Interviewer: The target is the multidrug efflux pump acrAB operon transcription repressor from Klebsiella pneumoniae.

Target sequence: MYWHFASKTELFNEMWQQQPPLRDLIQPSQAIEYEQEPLNALRERFIAGLRYIAANPRQRALMQILYQRCEFSSDMLSEYEIRQRIGFNYSLIGGILQCCVRNNILPAETNIEMILIVLHSAFSGLIKNWLLDPQRFDLYQQAPALVDNIMAVVCAARLSGGPALRLVN

Starting minibinder: SKEEIESKVWVEMLERLLDKADDEFLDEFLGDPDEPSEVQLDELDYVYDLGEEYGLSEEESEEIYMEVYQLLKDAYDSLRN

Backbone model:
Amino acid sequence: MYWHFASKTELFNEMWQQQPPLRDLIQPSQAIEYEQEPLNALRERFIAGLRYIAANPRQRALMQILYQRCEFSSDMLSEYEIRQRIGFNYSLIGGILQCCVRNNILPAETNIEMILIVLHSAFSGLIKNWLLDPQRFDLYQQAPALVDNIMAVVCAARLSGGPALRLVN
Amino acid sequence: SKEEIESKVWVEMLERLLDKADDEFLDEFLGDPDEPSEVQLDELDYVYDLGEEYGLSEEESEEIYMEVYQLLKDAYDSLRN
């Protein structure tokens, strides 16, 4: 008697989860404890992540399959794509943002959940758009500027107030 | 470049296998490669043809086949355990 998998999406999700998390693949020597320099730790992780994708054809190919198939086939689309951690670890990034609030780098009223959603959307959109035409700009060279601009917008917006956007019932 | 060509073959092979995947196909495809099933031989022939279309040698195509095989096998075995 043998186990049956439930869907092709389950197989794809497991394949994706078997890949080392992006944060482990981009272990640059910038091992500064994020408690000491949380904004810089966040910046360095995003830059390294974009550069890893830009420089690694197999990882780029997996991202292309994820974005192309999720957009064109409901059989491959699942809510669990977010759990595959396509370069965005909510728990880790959330912890770094909490450290920013504790250290008064971000205001005490900062809505961390809102920032996580916006950052995730911005980086996912950036990667998706780059994958559609990788020759349009040099992601590797532009990564520091792109990250700096995304983070500046998020920090300037002071994303505070009401319920998280995901509370649509 | 050669790395880009290999990645295109890799992606096309992986997408094909994901499209064909079900319990019966995977049980046949992920069997012992030293005693290949007819399914494994068919998929190996496919990757040889695909690699030739892109200008890869048979050895290069076999390497890609084994990469995709191992990726699927690791995931499938994990779901079974």
């Amino acid at each position: 008697m043998y186990w049956h998998f439930a869907s092709k999406t389950e197989l794809f999700n497991e394949m994706w989860q078997q890949q080392p998390p992006l944060r482990d693949l981009i272990q640059p020597s910038q091992a500064i404890e994020y408690e000491q320099e949380p904004l810089n730790a966040l910046r360095e992780r995003f830059i390294a992540g974009l550069r890893y994708i830009a420089a690694n054809p197999r990882q780029r190919a997996l991202m292309q399959i994820l974005y192309q198939r999720c957009e064109f086939s409901s059989d491959m689309l699942s809510e669990y794509e977010i759990r595959q951690r396509i370069g965005f670890n909510y728990s880790l990034i959330g912890g770094i943002l909490q450290c920013c609030v504790r250290n008064n780098i971000l205001p005490a009223e900062t809505n961390i959940e809102m920032i996580l959603i916006v950052l995730h959307s911005a980086f996912s959109g950036l990667i998706k758009n780059w994958l559609l035409d990788p020759q349009r700009f040099d992601l590797y060279q532009q990564a520091p500027a792109l990250v700096d601009n995304i983070m500046a917008v998020v920090c300037a917006a002071r994303l505070s107030g009401g319920p998280a956007l995901r509370l649509v019932n | 470049s050669k790395e880009e060509i290999e990645s295109k073959v890799w992606v096309e092979m992986l997408e094909r296998l994901l499209d064909k995947a079900d319990d019966e196909f995977l049980d046949e495809f992920l069997g012992d490669p030293d005693e290949p099933s007819e399914v494994q031989l068919d998929e190996l022939d496919y990757v040889y043809d695909l690699g030739e279309e892109y200008g890869l040698s048979e050895e290069e195509s076999e390497e890609i086949y084994m990469e995709v095989y191992q990726l699927l096998k690791d995931a499938y075995d994990s779901l079974r355990n």

Designer: Every structure and outcome here comes from computer prediction, not from measurement.

Interviewer: The first step is Leu79Asp, in the binder's fourth helix. Leu79 rests against the target's Trp3, Glu10, Leu11 and Glu14. What happens?

Designer: It ranks lower, and the complex no longer has a reliable predicted arrangement. Aspartate probably suffers both from giving up hydrophobic contact and from bringing negative charge near the target's glutamates. The starting design remains the template, the best so far, on which each swap is made.

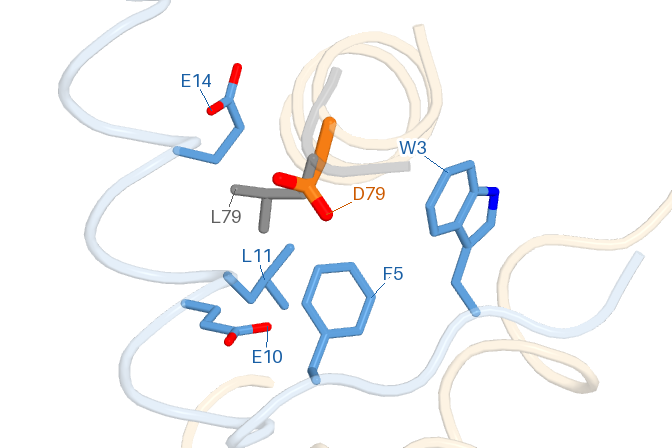
Leu79Asp beside the target's Trp3, Glu10, Leu11 and Glu14, with the old side chain gray, the new one orange and target residues blue. These views use one predicted model apiece and draw its polar contacts as dashes; the text goes by what most predictions agree on, which may be fewer bonds.

Interviewer: Next door, Arg80 lies against the target's Trp3. How does Arg80Ile do?

Designer: It ranks about level, so the template stands. Isoleucine only grazes the target's His4, which suggests that the arginine's contact with Trp3 is dispensable.

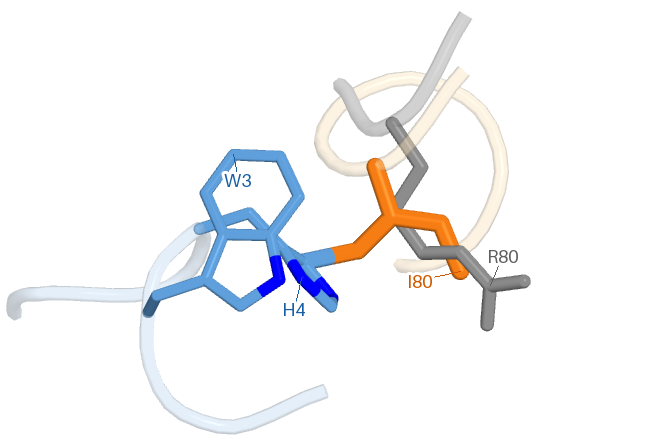
Arg80Ile with the target's Trp3 and His4.

Interviewer: In the first helix, Leu18 touches the target's Leu11 and Met15. What about Leu18Met?

Designer: The prediction hardly moves, and leucine stays. Methionine keeps those partners, adds the target's Phe12 and has a backbone hydrogen bond with its Lys8. One flexible hydrophobic side chain seems to stand in for another, and the extra contacts bring no clear benefit.

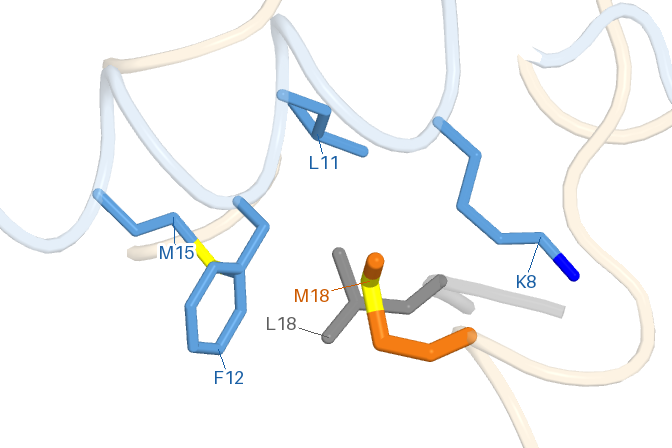
Leu18Met among the target's Lys8, Leu11, Phe12 and Met15.

Interviewer: Now Ala75Asn/Leu79Phe. Ala75 sits against the target's Glu14 and Met15, and Leu79 against Trp3, Glu10, Leu11 and Glu14.

Designer: The pair comes out far behind in the prediction and is dropped. The binder cannot be placed with confidence. Both swaps add bulk to the same helix face, so crowding is plausible, but their effects cannot be separated.

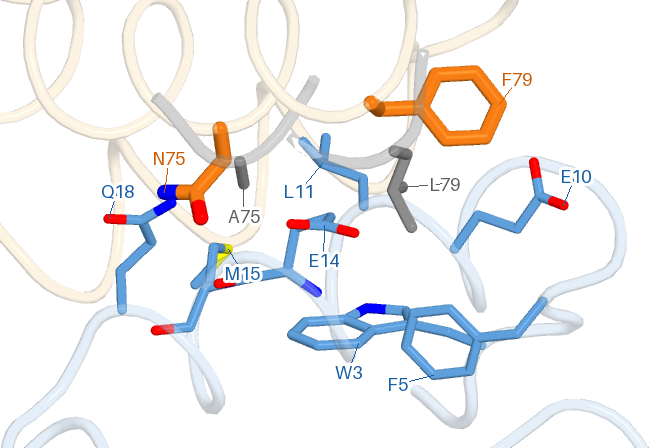
Ala75Asn/Leu79Phe with target residues including Trp3, Leu11, Glu14 and Met15.

Interviewer: Near the binder's N-terminus, Glu3 leans on the target's Pro57. Does Glu3Asp change anything?

Designer: Its rank is essentially unchanged, and it is not kept. Aspartate still reaches Pro57, so the length of an acidic side chain appears to matter little here.

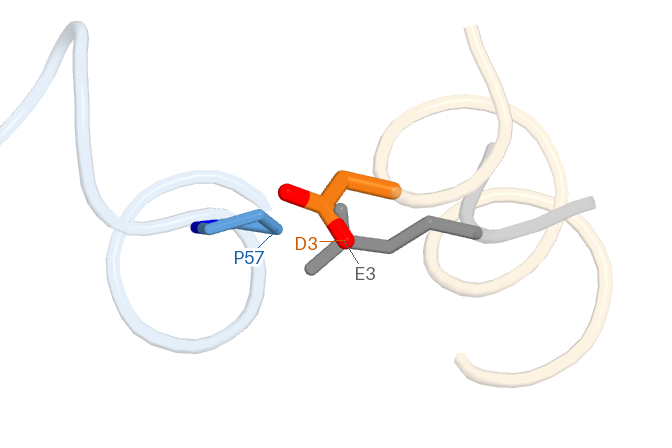
Glu3Asp next to the target's Pro57.

Interviewer: Gln70, in the fourth helix, has no lasting contact with the target. How does Gln70Thr fare?

Designer: It ties with the template, which stays as it is. Threonine makes no lasting contact either, as one might expect of a position outside the interface.

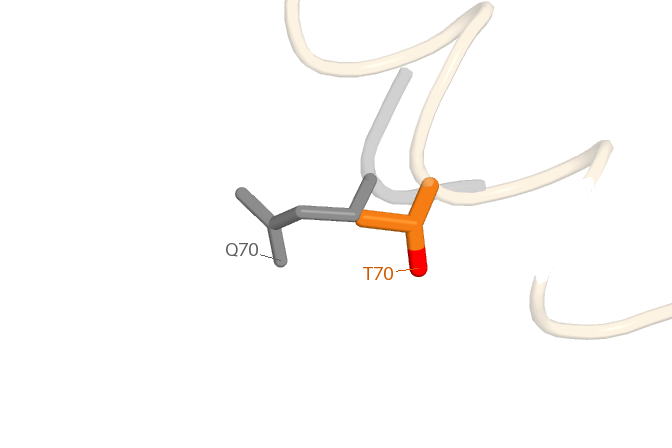
Gln70Thr, with no target residue near enough to draw.

Interviewer: Then Asp19Lys/Ala75Leu. Asp19, in the first helix, has a salt bridge to the target's Arg69 and a backbone hydrogen bond with its Lys8. Ala75 meets the target's Glu14 and Met15.

Designer: This is a much poorer predicted binder, with no dependable docking arrangement, and it is discarded. Lysine may be repelled by Arg69, and leucine may not fit where alanine does. Both designs that enlarge position 75 fall far behind, but each carries another swap, so the case for a small residue is only suggestive.

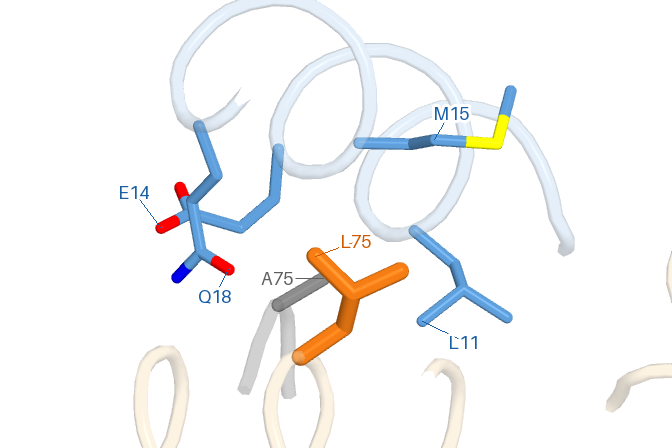
Ala75Leu with the target's Leu11, Glu14, Met15 and Gln18.

Interviewer: Val11, in the binder's first helix, contacts the target's Ala61 and Ile65. What comes of Val11Phe?

Designer: It outperforms the starting design in silico and becomes the template. The ring keeps those contacts and extends to the target's Gln64, while the binder's Leu26 now meets the target's Leu11. There seems to be room along this target helix for a larger hydrophobic side chain to cover more surface.

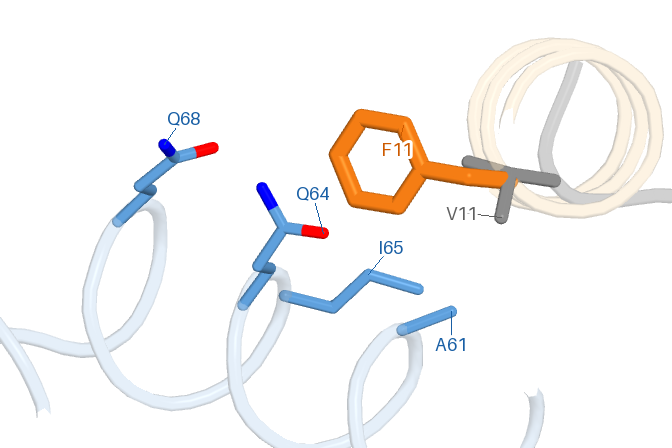
Val11Phe against the target's Ala61, Gln64, Ile65 and Gln68.

Interviewer: On that template comes Glu3Ile/Leu72Met. Glu3 is the residue by the target's Pro57, and Leu72, in the fourth helix, lies on the target's Leu11 and Met15.

Designer: The pair ranks higher, and both swaps carry forward. Met72 keeps leucine's partners, and Ile3 lightly brushes the target's Ala54, Ala55, Pro57 and Arg60. The binder's Ser7 gains contact with Arg60, and its Trp10 trades the target's Leu62 for Pro57. A salt bridge from the binder's Glu67 to the target's Arg58 disappears. The first helix may be settling into a better position, though neither swap can take the credit alone.

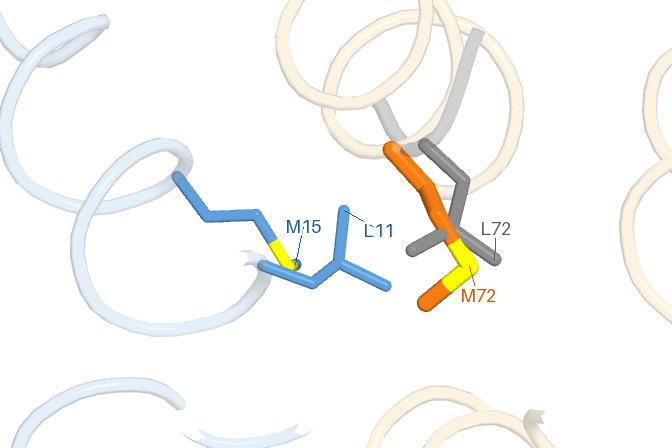
Leu72Met with the target's Leu11 and Met15.

Interviewer: Ile3 has only those light contacts, from the target's Ala54 to Arg60. What does Ile3Thr do?

Designer: It ranks far lower, so isoleucine stays. Threonine skims the target's Pro57 and Arg58, and the binder's Ser7 and Trp10 lose their new contacts with Arg60 and Pro57. Isoleucine may help seat this end of the helix. Still, earlier designs manage with acidic residues here, and such faint contacts do not explain so large a drop.

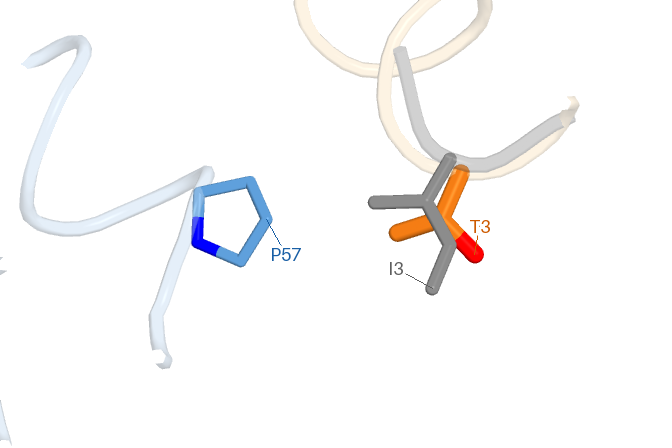
Ile3Thr near the target's Pro57, with the old binder overlaid on the new pose.

Interviewer: In the template, Leu71 of the fourth helix touches the target's Met15 and Arg58. And Leu71Lys?

Designer: It underperforms in silico and is set aside. Lysine makes only glancing contact with the target's Met15, Gln18 and Gln19. The binder's Glu67 regains its salt bridge to Arg58, but that apparently cannot make up for poorer hydrophobic cover of Met15.

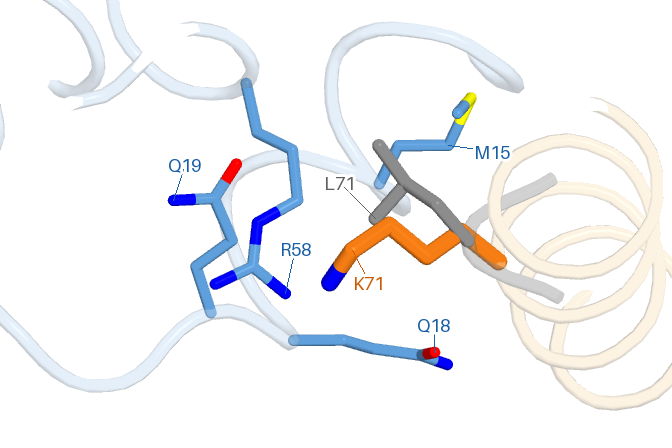
Leu71Lys with the target's Met15, Gln18, Gln19 and Arg58.

Interviewer: Beside it, Met72 lies on the target's Leu11 and Met15. How about Met72Arg?

Designer: That comes out behind in the prediction, and methionine is retained. Arginine touches the same residues, so the contacts alone do not account for it. The likely cost is holding a charged group against a hydrophobic patch that accepts leucine or methionine.

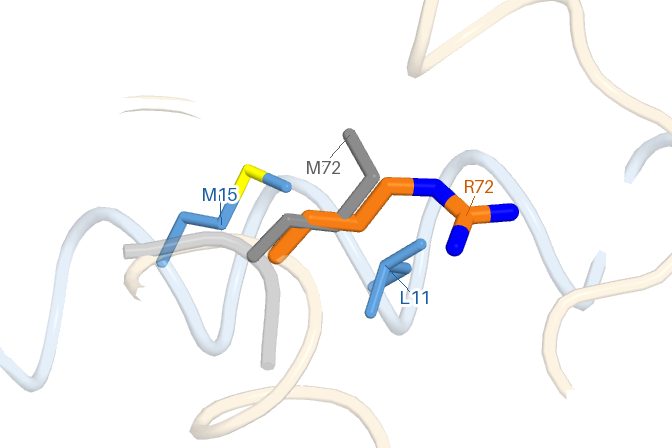
Met72Arg against the target's Leu11 and Met15.

Interviewer: The binder's Leu18 now rests on the target's Ile65. What is the result of Leu18Arg?

Designer: It is a poorer predicted binder, and the template holds. Arginine leaves Ile65 for the target's Phe12 and has a backbone hydrogen bond with its Lys8. The binder's Asp19 loses its own bond to Lys8, and its Leu14 loses the target's Met15. Since methionine is tolerated in the earlier step, the charge is a plausible cause.

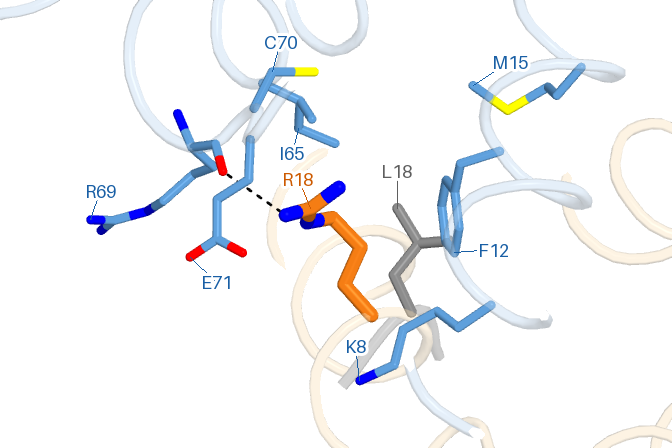
Leu18Arg with target residues including Lys8, Phe12, Met15, Ile65 and Arg69.

Interviewer: Next is Leu18Glu/Asp22Ala. Leu18 again starts on the target's Ile65, while Asp22, in a binder loop, has no persistent target contact.

Designer: The design ranks far below the template and is not kept. Glu18 just brushes the target's Trp3, Lys8 and Phe12, and Ala22 just reaches its Met1 and Trp3. The binder's Trp10, Leu14 and Asp19 also lose contacts. That fits the idea that position 18 prefers a hydrophobic residue to either charge, though Asp22Ala may share the blame.

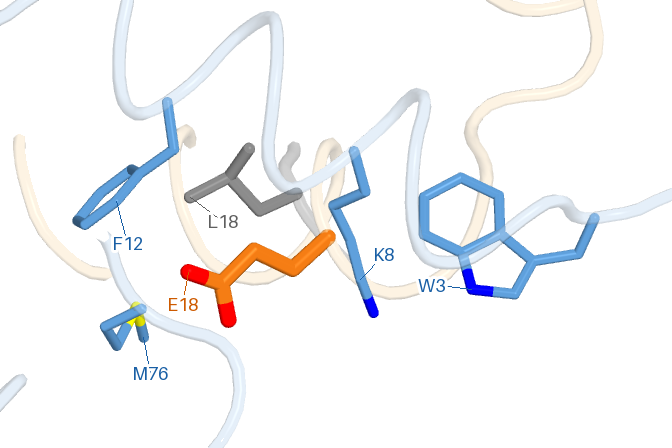
Leu18Glu with the target's Trp3, Lys8, Phe12 and Met76, the old binder overlaid on the new pose.

Interviewer: Ile5, in the first helix, makes no sustained contact with the target. What about Ile5Lys?

Designer: It comes out ahead in the prediction and becomes the template. Lysine makes no sustained contact either. Elsewhere, the binder's Leu18 gains the target's Met15 and Trp16, while Leu14 loses Met15 and Met72 loses the target's Leu11. Lysine may suit an exposed helical position better than isoleucine, but the contacts give no clear explanation.

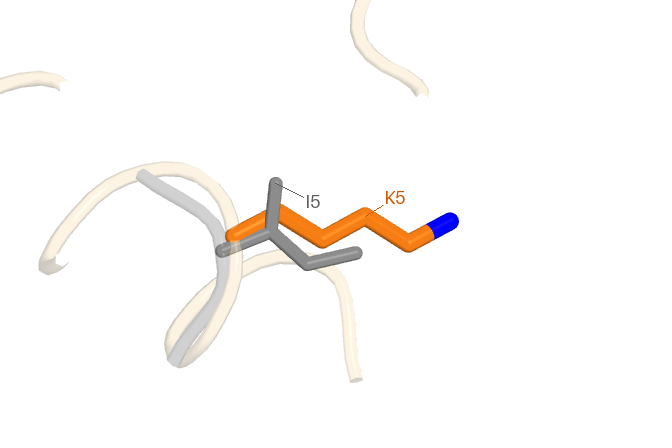
Ile5Lys, with no target residue close enough to show.

Interviewer: Which design is best overall?

Designer: The one carrying Glu3Ile/Ile5Lys/Val11Phe/Leu72Met. It ranks far above the start, and its interface is predicted with confidence.

Final sequence: SKIEKESKVWFEMLERLLDKADDEFLDEFLGDPDEPSEVQLDELDYVYDLGEEYGLSEEESEEIYMEVYQLMKDAYDSLRN

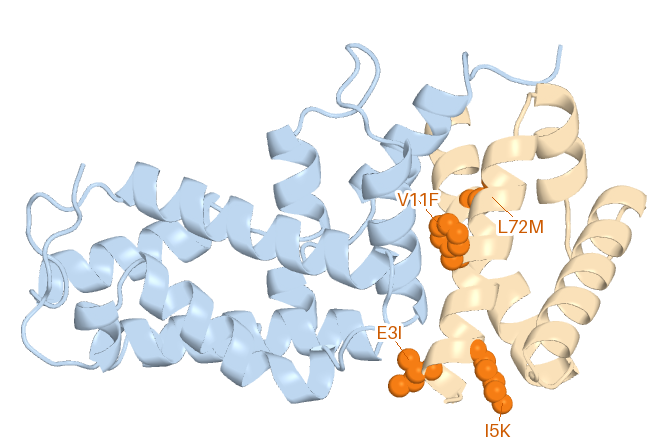
The whole final complex, with the target pale blue, the binder pale orange and side chains that differ from the start as orange spheres.

Interviewer: So what does this target want from a binder?

Designer: The predictions favor hydrophobic cover of two neighboring surfaces, mainly from the binder's first and fourth helices. Along the target's stretch from Pro57 to Arg69, the binder places Trp10, Phe11, Leu14 and Leu18. Position 11 does better with an aromatic ring than with valine. Position 18 takes leucine or methionine, and in the final design its leucine also reaches the target's Met15 and Trp16. At position 3, isoleucine is strongly preferred to threonine.

Around the target's Leu11, Glu14 and Met15, the predictions favor leucine at binder positions 71 and 79, methionine or leucine at 72, and probably a small residue at 75. The binder's Asp19 pairs with the target's Arg69 and its Ser78 hydrogen-bonds to the target's Glu14, though neither is tested alone. Positions 70 and 80 tolerate the swaps tried, and lysine is favored over isoleucine at position 5, away from the interface.

The main thing to avoid, on these predictions, is charge at the hydrophobic positions 18, 71, 72 and 79, even when the new side chain keeps the old contacts or a salt bridge appears nearby.